The surface covered by this antibody Fv is an acidic stretch of β-strands, flanked by loops that offer exposed backbone, a few hydrophobic side chains and a lysine. It belongs to a biotin/lipoyl-containing protein from Pseudonocardia, and the sequence may represent one domain of that protein.

Target: MAELVVPRLGVSVTTVTIVEWLAEDGASVLAGDPVLTVATDKTEVEIEAVADGVLRHGAEPESDHPVGAVIGAID

Starting design: VH: QVQLLESGAVLARPGTSVKISCKASGFTNFPPFAHWVKQRPGQGLEWIGGNYSRKGRIMYDPKFQGRVTITADTSTSTVFMELSSLRSEDTAVYYCARLHLGYFLYWGQGTLVTVSS VL: DIQMTQSPSSLSASVGDRVTITCKASQDIDEDLSWYQQKPEKAPKSLIYYADSLEDGVPSRFSGSGSGTDYTLTISSLQPEDFATYYCLQYDSSLYTFGGGTKVEIK

Backbone model:
Amino acid sequence: MAELVVPRLGVSVTTVTIVEWLAEDGASVLAGDPVLTVATDKTEVEIEAVADGVLRHGAEPESDHPVGAVIGAID
Amino acid sequence: QVQLLESGAVLARPGTSVKISCKASGFTNFPPFAHWVKQRPGQGLEWIGGNYSRKGRIMYDPKFQGRVTITADTSTSTVFMELSSLRSEDTAVYYCARLHLGYFLYWGQGTLVTVSS
Amino acid sequence: DIQMTQSPSSLSASVGDRVTITCKASQDIDEDLSWYQQKPEKAPKSLIYYADSLEDGVPSRFSGSGSGTDYTLTISSLQPEDFATYYCLQYDSSLYTFGGGTKVEIK
């Protein structure tokens, strides 16, 4: 199991907002697949799967999370 | 690995329009988001604009606003850029690029657009 | 809105030389700066992000530094494959800005 975390997105960025999941909960994904879009006050970025496996959603759209927070997993 | 494949070179006349494409491959589900970068012969890189995952969110550099249109087709994972009212200074290579953590990690091979008078 | 002033516009160097390229932003960009290498007729290749973080597979002779408005790319010992044009990019704003580029040529 690999955790999906909010990555460092800039020196001043401390939180992100979940925009949308790009793959369904329970979908099979490959490492490097874009799985989630998050927003900062500056831009939007895609979070990529860190491993091959089954995606688990861990955060709801429109919710806020700090950098380093666990927002999903790949089993 | 991620591959961004752009459409082929275009020869166009002044005053016409061109529409070029950027397709992602090597992924099962690849959302059609990309940014476009212009490079005139012997010149530097210049950002044109890009689309984002939020519905309808498209940003353009103000100097291209009004002449460039970015669209996407989710079913084919393809992003398009249309540039209208072509001039000789639009002769350039047009790269598509994709964001990774806010910067451009993935790049297409470039599309040469030649505007001949 | 953010202007990026890159210098020098070109330089000549020999294999083994230390090369330094600078970018100056018109305002604080919070280290949201990346460096790219471009060879003739090729797409740019990302070298450094967050001002000082090396992309995977980039040789350790490349390094980045800086904060606020002043940023530097250094090649500690220039190799034959490093003759190319280098660009900085600020991505602190939704309106991205490249520096004007630095062409590194063989002396």
């Amino acid at each position: 199991m690999a955790e999906l975390v909010v990555p460092r997105l800039g020196v001043s960025v401390t939180t992100v907002t979940i925009v949308e999941w790009l793959a369904e909960d329970g979908a099979s994904v490959l490492a490097g697949d874009p799985v989630l879009t998050v927003a900062t006050d500056k831009t939007e970025v895609e979070i990529e799967a860190v491993a091959d496996g089954v995606l688990r959603h861990g955060a709801e759209p429109e919710s806020d999370h700090p950098v380093g927070a666990v927002i999903g997993a790949i089993d | 690995q991620v591959q961004l494949l752009e459409s082929g070179a275009v020869l166009a006349r002044p005053g016409t329009s061109v529409k070029i494409s950027c397709k992602a491959s090597g992924f099962t589900n690849f959302p059609p988001f990309a940014h476009w970068v212009k490079q005139r012969p012997g010149q530097g890189l210049e950002w044109i604009g890009g689309n984002y995952s939020r519905k309808g969110r498209i940003m353009y550099d103000p100097k291209f606003q009004g002449r460039v249109t970015i669209t996407a087709d989710t079913s084919t994972s393809t992003v398009f850029m249309e540039l209208s009212s072509l001039r000789s200074e639009d002769t350039a290579v047009y790269y598509c690029a994709r964001l990774h953590l806010g910067y451009f990690l993935y790049w297409g091979q470039g599309t040469l657009v030649t505007v001949s008078s | 809105d953010i202007q990026m002033t890159q210098s020098p516009s070109s330089l000549s160097a020999s294999v083994g030389d230390r090369v330094t390229i600078t970018c100056k932003a018109s305002q604080d960009i919070d280290e949201d700066l990346s460096w790219y290498q471009q060879k003739p007729e090729k797409a740019p290749k990302s070298l450094i992000y967050y001002a000082d973080s090396l992309e995977d597979g980039v040789p350790s002779r490349f390094s980045g530094s800086g904060s606020g408005t002043d940023y530097t790319l250094t090649i500690s010992s220039l190799q034959p494959e490093d003759f190319a044009t280098y660009y900085c990019l600020q991505y602190d704003s939704s309106l991205y800005t490249f520096g004007g580029g630095t062409k590194v040529e063989i002396k």

Residues are numbered sequentially along each chain, without an antibody numbering scheme. Nothing here is measured: the structures are predicted, and every effect is computed from the modelled interface.

At the outset, the heavy-chain loops face the target's strand glutamates E44, E46 and E48 and reach across to its P34. The light-chain loops meet the target loop from R8 to S12 and surround target K42 with aspartates. Each step is built on the running best and compared with it.

The first step combines heavy-chain S53E and L99R with light-chain S94R, and is predicted to be neutral. The serine in CDR-H2 hydrogen-bonds to target T37 and E44, whereas the glutamate only rests against E44. In CDR-H3, the new arginine finds the backbone of E44, while light-chain position 94 stays at the margin of target K42. Gains and losses may cancel, and the starting design remains the running best.

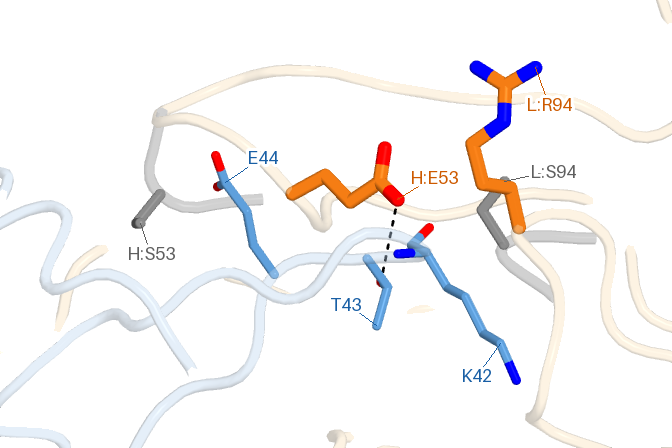
Heavy-chain S53E and light-chain S94R near target K42, T43 and E44, with old side chains gray, new ones orange and target residues blue. Here and below, any dashes link polar atoms that lie close in one sampled model; the text follows the consensus of the predictions, so the two can differ.

Heavy-chain R54H on its own ranks about the same. Histidine keeps the arginine's contact with target V19 and E44, including a backbone hydrogen bond, and replaces the salt bridge to E44 with a hydrogen bond. A full positive charge seems unnecessary here in this setting. The mutation is not kept.

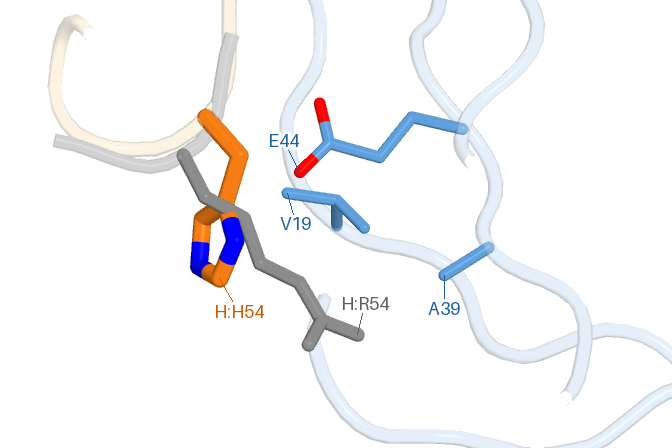
Heavy-chain R54H with target V19, A39 and E44.

With heavy-chain R57G and light-chain Y96N, computed binding is essentially unchanged. The arginine's salt bridge to target E44 disappears, as does the tyrosine's hydrogen bond to target T43, and neither replacement makes a lasting contact. Both interactions look dispensable in the starting design, which stays in place.

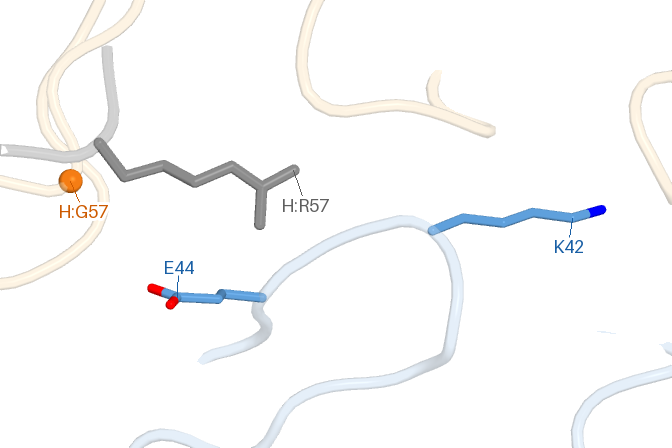
Heavy-chain R57G with target K42 and E44.

Heavy-chain R54H and H100K, together with light-chain E31D, come out ahead in the prediction. Heavy-chain H54 now only skirts the target strands. In CDR-H3, lysine lies against target E48 where histidine made a hydrogen bond, bringing a positive charge to an acidic spot. The shorter light-chain D31 still touches target V11, and its neighbour D30 gains contact with target G10 and a backbone-to-backbone hydrogen bond with V11, although light-chain D32 loses its salt bridge to target K42.

Since R54H alone was neutral, the gain probably involves the other mutations or the combination. All three are carried forward in the new running best.

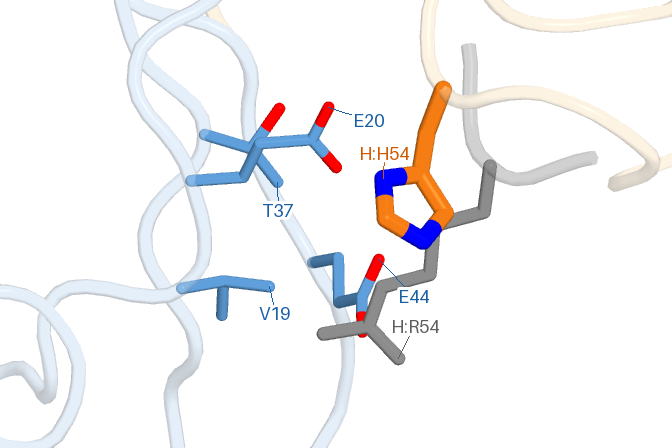
Heavy-chain R54H with target V19, E20, T37 and E44.

The next step, heavy-chain R57N with light-chain D30W, ranks worse. The aspartate in CDR-L1 fits along target G10, V11 and S12, hydrogen-bonds to this loop and forms a salt bridge with target K42. Tryptophan retains only a contact with S12, plausibly because a bulky, uncharged ring cannot serve this small polar site. The asparagine also gives up the heavy-chain salt bridge to target E44, so either mutation could contribute.

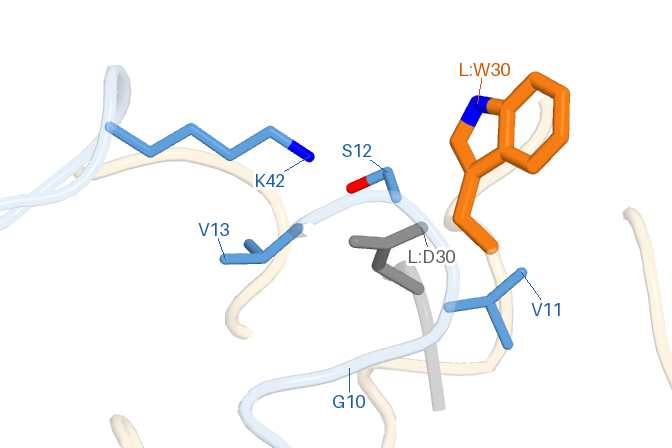
Light-chain D30W with target G10, V11, S12, V13 and K42.

Computed binding goes down with heavy-chain L101R and light-chain S94I. The leucine in CDR-H3 sits against target P7, while the arginine merely brushes target V45 and E46 and forms no salt bridge. The isoleucine gains contact with target T43, but light-chain D30 loses touch with target G10. One reading is that an acidic surface does not repay a positive charge that displaces a hydrophobic contact and finds no partner.

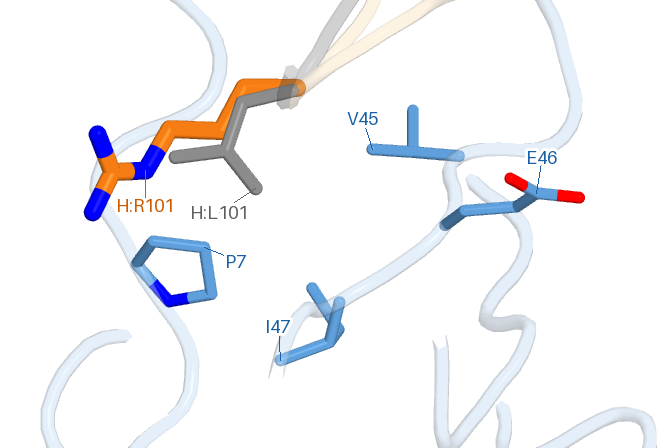
Heavy-chain L101R with target P7, V45, E46 and I47.

Heavy-chain R57H, made alone, is predicted to be deleterious. The salt bridge to target E44 is lost and the histidine makes no stable contact, though heavy-chain H54 moves against E44. Removing this arginine was tolerated earlier, alongside light-chain Y96N, when heavy-chain R54 was still there to pair with E44. It may matter more once position 54 is a histidine.

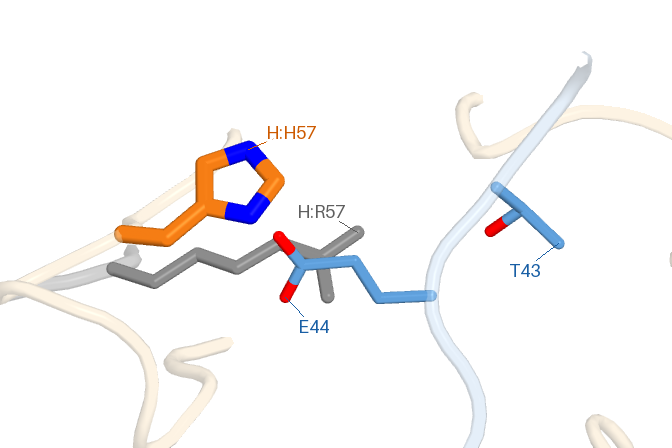
Heavy-chain R57H with target T43 and E44.

A step confined to CDR-H1, heavy-chain F27M, N29D and F30L, leaves the design less likely to bind, by the model. The phenylalanines cover target P34, with F30 also reaching target D33, and the asparagine grazes target L22. None of the replacements holds on to the target. Aromatic rings stack well on proline, which may explain the loss, but the added negative charge near an acidic surface is also a candidate.

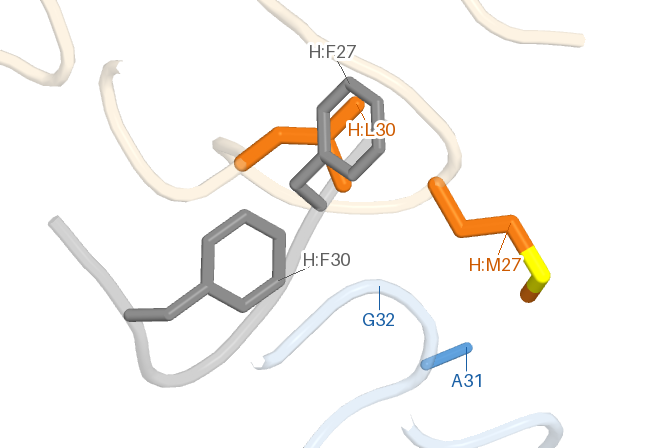
Heavy-chain F27M and F30L with target A31 and G32.

Heavy-chain R57Y and Y106I with light-chain D30E come out behind in the prediction. The tyrosine at 57 does not replace the salt bridge to target E44, and the isoleucine loses what little contact Y106 had near target E48. The light-chain glutamate still pairs with target K42 and hydrogen-bonds to S12, but it no longer lies along G10 and V11 or bonds to the loop's backbone. Keeping the charge does not keep the fit.

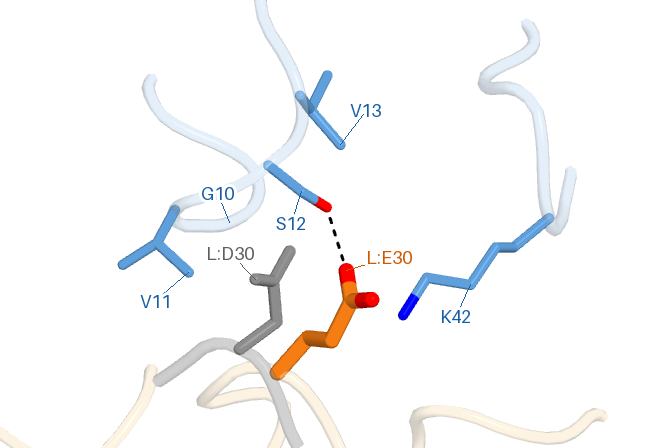
Light-chain D30E with target G10, V11, S12, V13 and K42.

For heavy-chain F27V and T28Y with light-chain D30A, the ranking is worse. The valine touches target D33 instead of P34, and heavy-chain F30 also leaves P34. The tyrosine lies against target S28 and L30 but lacks the threonine's hydrogen bond to D33. Alanine in the light chain loses the aspartate's loop bonds and salt bridge, and although light-chain D32 takes over the pairing with target K42, both ends of the interface are disturbed.

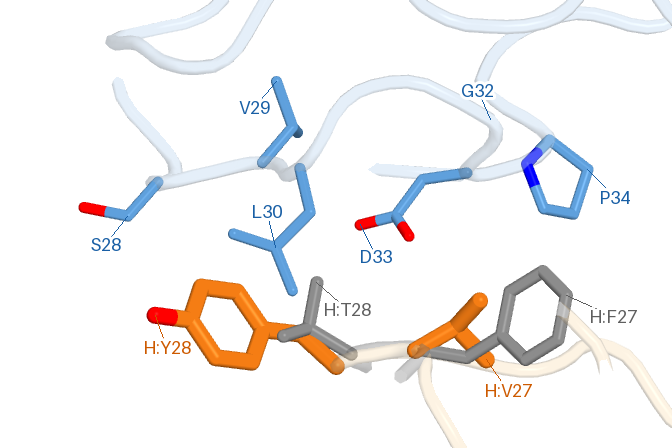
Heavy-chain T28Y and F27V with target S28, L30, G32, D33 and P34.

Pairing heavy-chain P31T with light-chain D30E lowers computed binding. Where the proline has no lasting contact in the running best, threonine meets target P34 and hydrogen-bonds to target E46, though heavy-chain F30 slips off P34. The glutamate again keeps its bonds to target S12 and K42 while losing the close fit to G10 and V11. The repeated pattern suggests that the longer side chain holds CDR-L1 off the target loop.

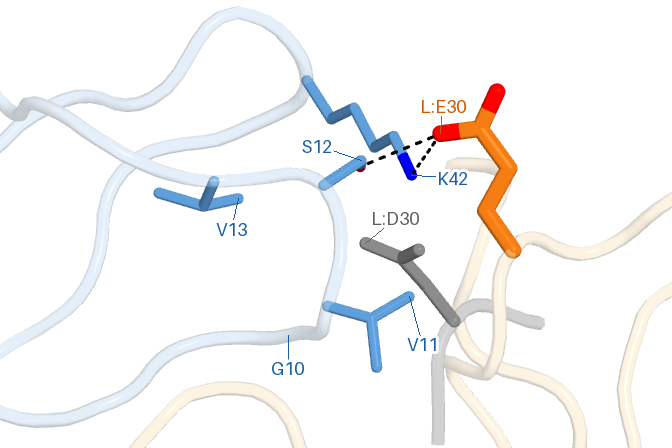
Light-chain D30E with target G10, V11, S12, V13 and K42.

Heavy-chain H54Y with light-chain D92E ranks far worse. Beforehand, the histidine lightly touches the strands around target V19 and E44, and the aspartate in CDR-L3 forms a salt bridge with target K42. The model cannot place the variant reliably, so there are no new contacts to interpret. Both mutations enlarge a side chain, but crowding at either site is only a guess.

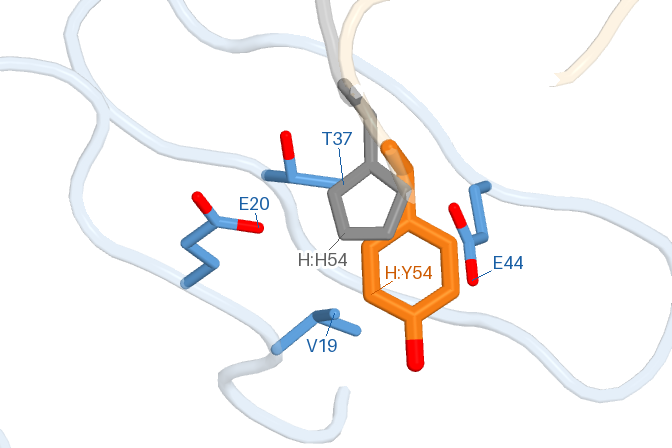
Heavy-chain H54Y laid onto the earlier design's pose, with target V19, E20, T37 and E44.

Heavy-chain P32R and S53D are together predicted to be beneficial. The proline in CDR-H1 has no stable contact, whereas the arginine forms a salt bridge with target E20 and a hydrogen bond with T37. The aspartate gives up the serine's hydrogen bonds to target E46 and settles against E44, an unlikely partner for another acid. The pose shifts: heavy-chain N29 bonds to E46 and F33 lies across E44 and E46, while heavy-chain T28 and F30 lose contacts with target D33 and P34.

The arginine offers the readier explanation, though this step cannot separate the two mutations. Both enter the running best.

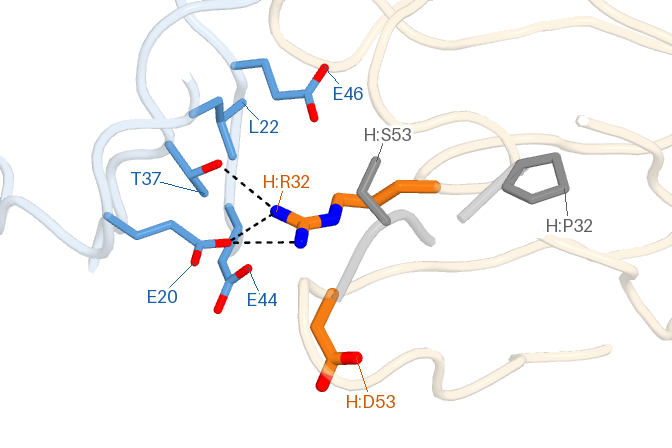
Heavy-chain S53D and P32R with target E20, L22, T37, E44 and E46.

After heavy-chain R32S and Y106R and light-chain D92Q, the design is much less likely to bind, by the model. The serine hydrogen-bonds to target E46 but abandons E20 and T37. The new arginine turns a hydrogen bond with target E48 into a salt bridge, yet heavy-chain K100 loses its own salt bridge to that residue. The uncharged glutamine hardly reaches target K42. The large drop is consistent with losing charge pairs on both chains while merely exchanging partners at E48.

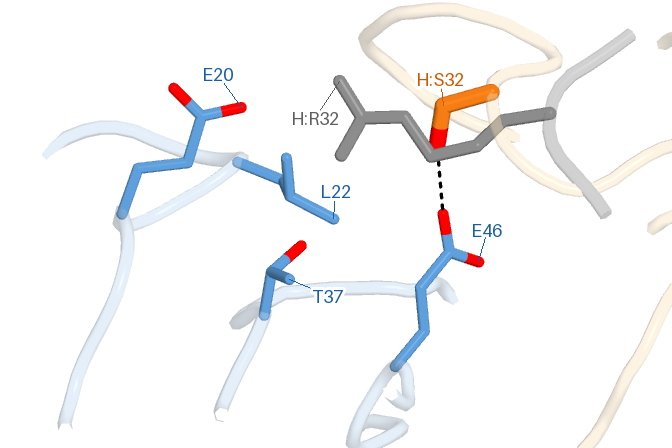
Heavy-chain R32S with target E20, L22, T37 and E46.

The single mutation heavy-chain Y52I ranks better. In the running best this CDR-H2 tyrosine has no persistent contact with the target, and isoleucine only grazes target E44. The contacts do not explain the gain, although a smaller, branched side chain might influence the shape of the loop. The isoleucine is carried forward.

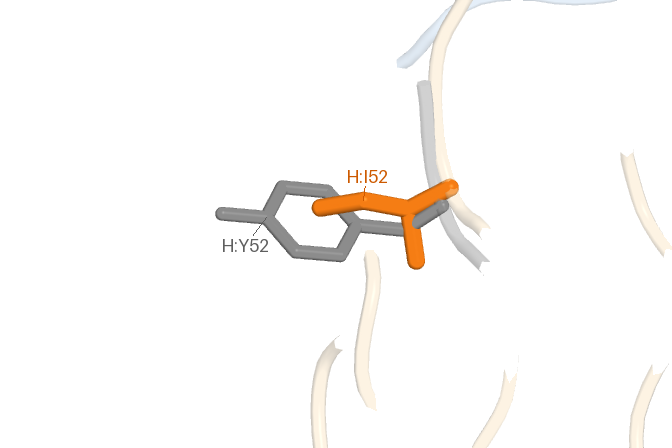
Heavy-chain Y52I, with no target residue close enough to be drawn.

Light-chain D32F sends computed binding sharply down. The aspartate only brushes target L9 and G10, while the phenylalanine presses against both and against K42. At the same time, light-chain D30 loses its contact with target G10 and V11, including the backbone hydrogen bond. The ring appears to gain its own contacts at the expense of its neighbour's fit, and it also removes a negative charge from the vicinity of the lysine.

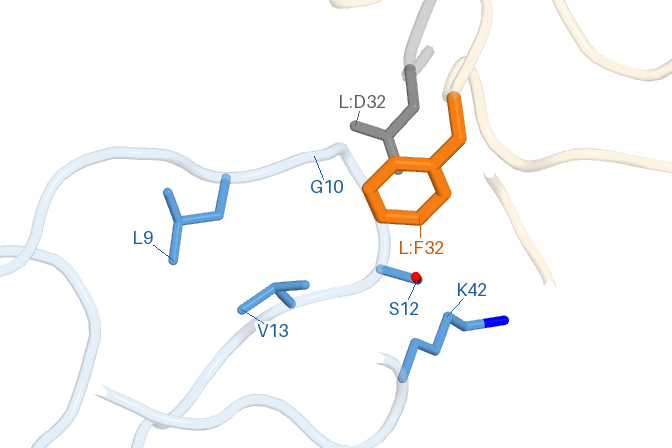
Light-chain D32F with target L9, G10, S12, V13 and K42.

The light-chain pair D30Y and S94N is predicted to be deleterious. Like tryptophan before it, tyrosine touches only target S12, without the aspartate's loop hydrogen bonds or salt bridge to K42. The asparagine adds a hydrogen bond to target T43, but heavy-chain L101 and Y106 lose their hold on target V45 and E48, respectively. The new bond does not seem to compensate.

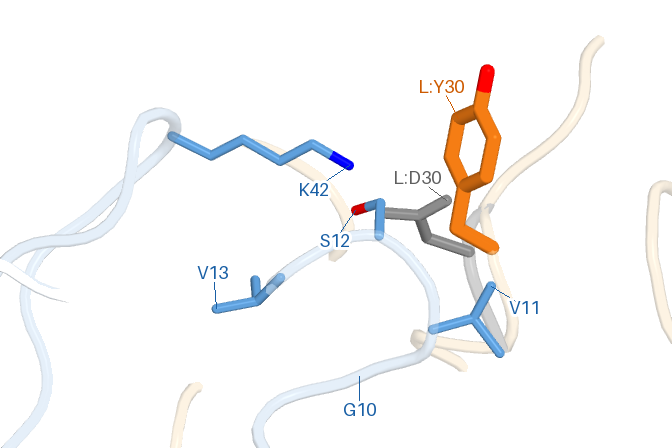
Light-chain D30Y with target G10, V11, S12, V13 and K42.

With heavy-chain T28R and D53T and light-chain E31 restored by D31E, the design falls behind in the prediction. Position 28 stays peripheral, moving from near target P34 toward A23 and S28. The threonine at 53 removes the like-charge pairing with target E44, and the light-chain glutamate adds a salt bridge to target R8. Both look attractive locally, but heavy-chain N29, K100 and L101 lose interactions with target E46, E48 and V45, respectively. Those losses along the strand may outweigh the gains.

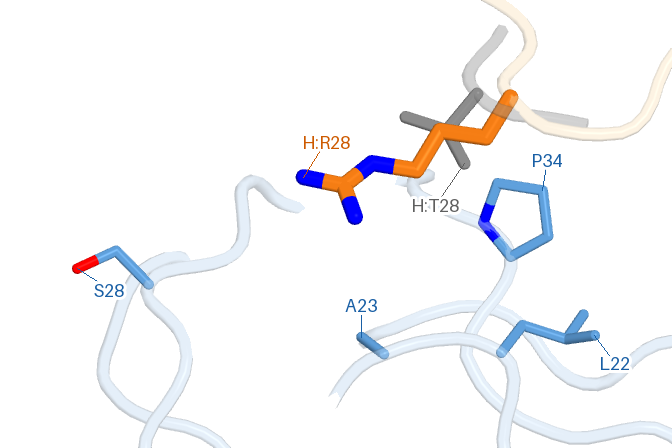
Heavy-chain T28R with target L22, A23, S28 and P34.

The best design overall carries heavy-chain P32R, Y52I, S53D, R54H and H100K with light-chain E31D. It ranks far better than the start, and its predicted interface is moderately confident.

Final design: VH: QVQLLESGAVLARPGTSVKISCKASGFTNFPRFAHWVKQRPGQGLEWIGGNIDHKGRIMYDPKFQGRVTITADTSTSTVFMELSSLRSEDTAVYYCARLKLGYFLYWGQGTLVTVSS VL: DIQMTQSPSSLSASVGDRVTITCKASQDIDDDLSWYQQKPEKAPKSLIYYADSLEDGVPSRFSGSGSGTDYTLTISSLQPEDFATYYCLQYDSSLYTFGGGTKVEIK

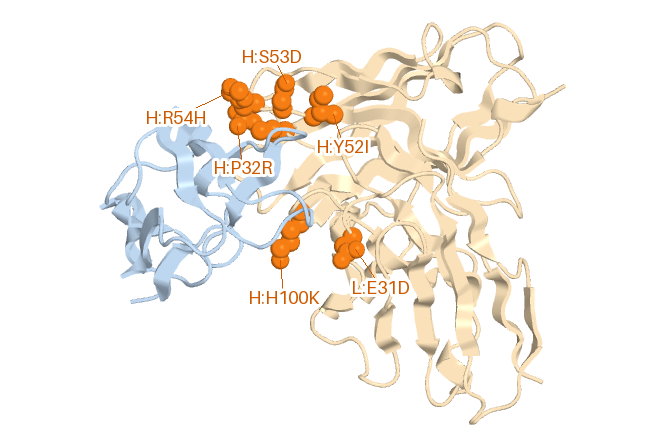
The final complex, with the target pale blue, the binder pale orange and the side chains that differ from the start as orange spheres.

On the target's acidic strands, the predictions favor positive charges and hydrogen-bond donors with definite partners. Heavy-chain R32 pairs with target E20, heavy-chain R98 and N29 with target E46, and heavy-chain K100 and Y106 with target E48. Heavy-chain H54 bonds to target E44, while heavy-chain F33 and L101 supply hydrophobic cover along E44 to E46. Isoleucine is preferred to tyrosine at heavy-chain 52 for reasons that remain unclear, and R57 is best retained alongside H54.

At the target's G10 to S12 loop and K42, the predictions favor short acidic side chains in the light chain. D30 fits the loop and pairs with the lysine, D92 pairs with it too, and D31 and light-chain Y50 lie along the loop. Every variant that replaces D30 or D92 ranks worse, though each carries other mutations as well.

The things to avoid are aromatic bulk at light-chain 30 or 32, longer acids in place of the aspartates around target K42, and charges or extra contacts that disturb the fit already present.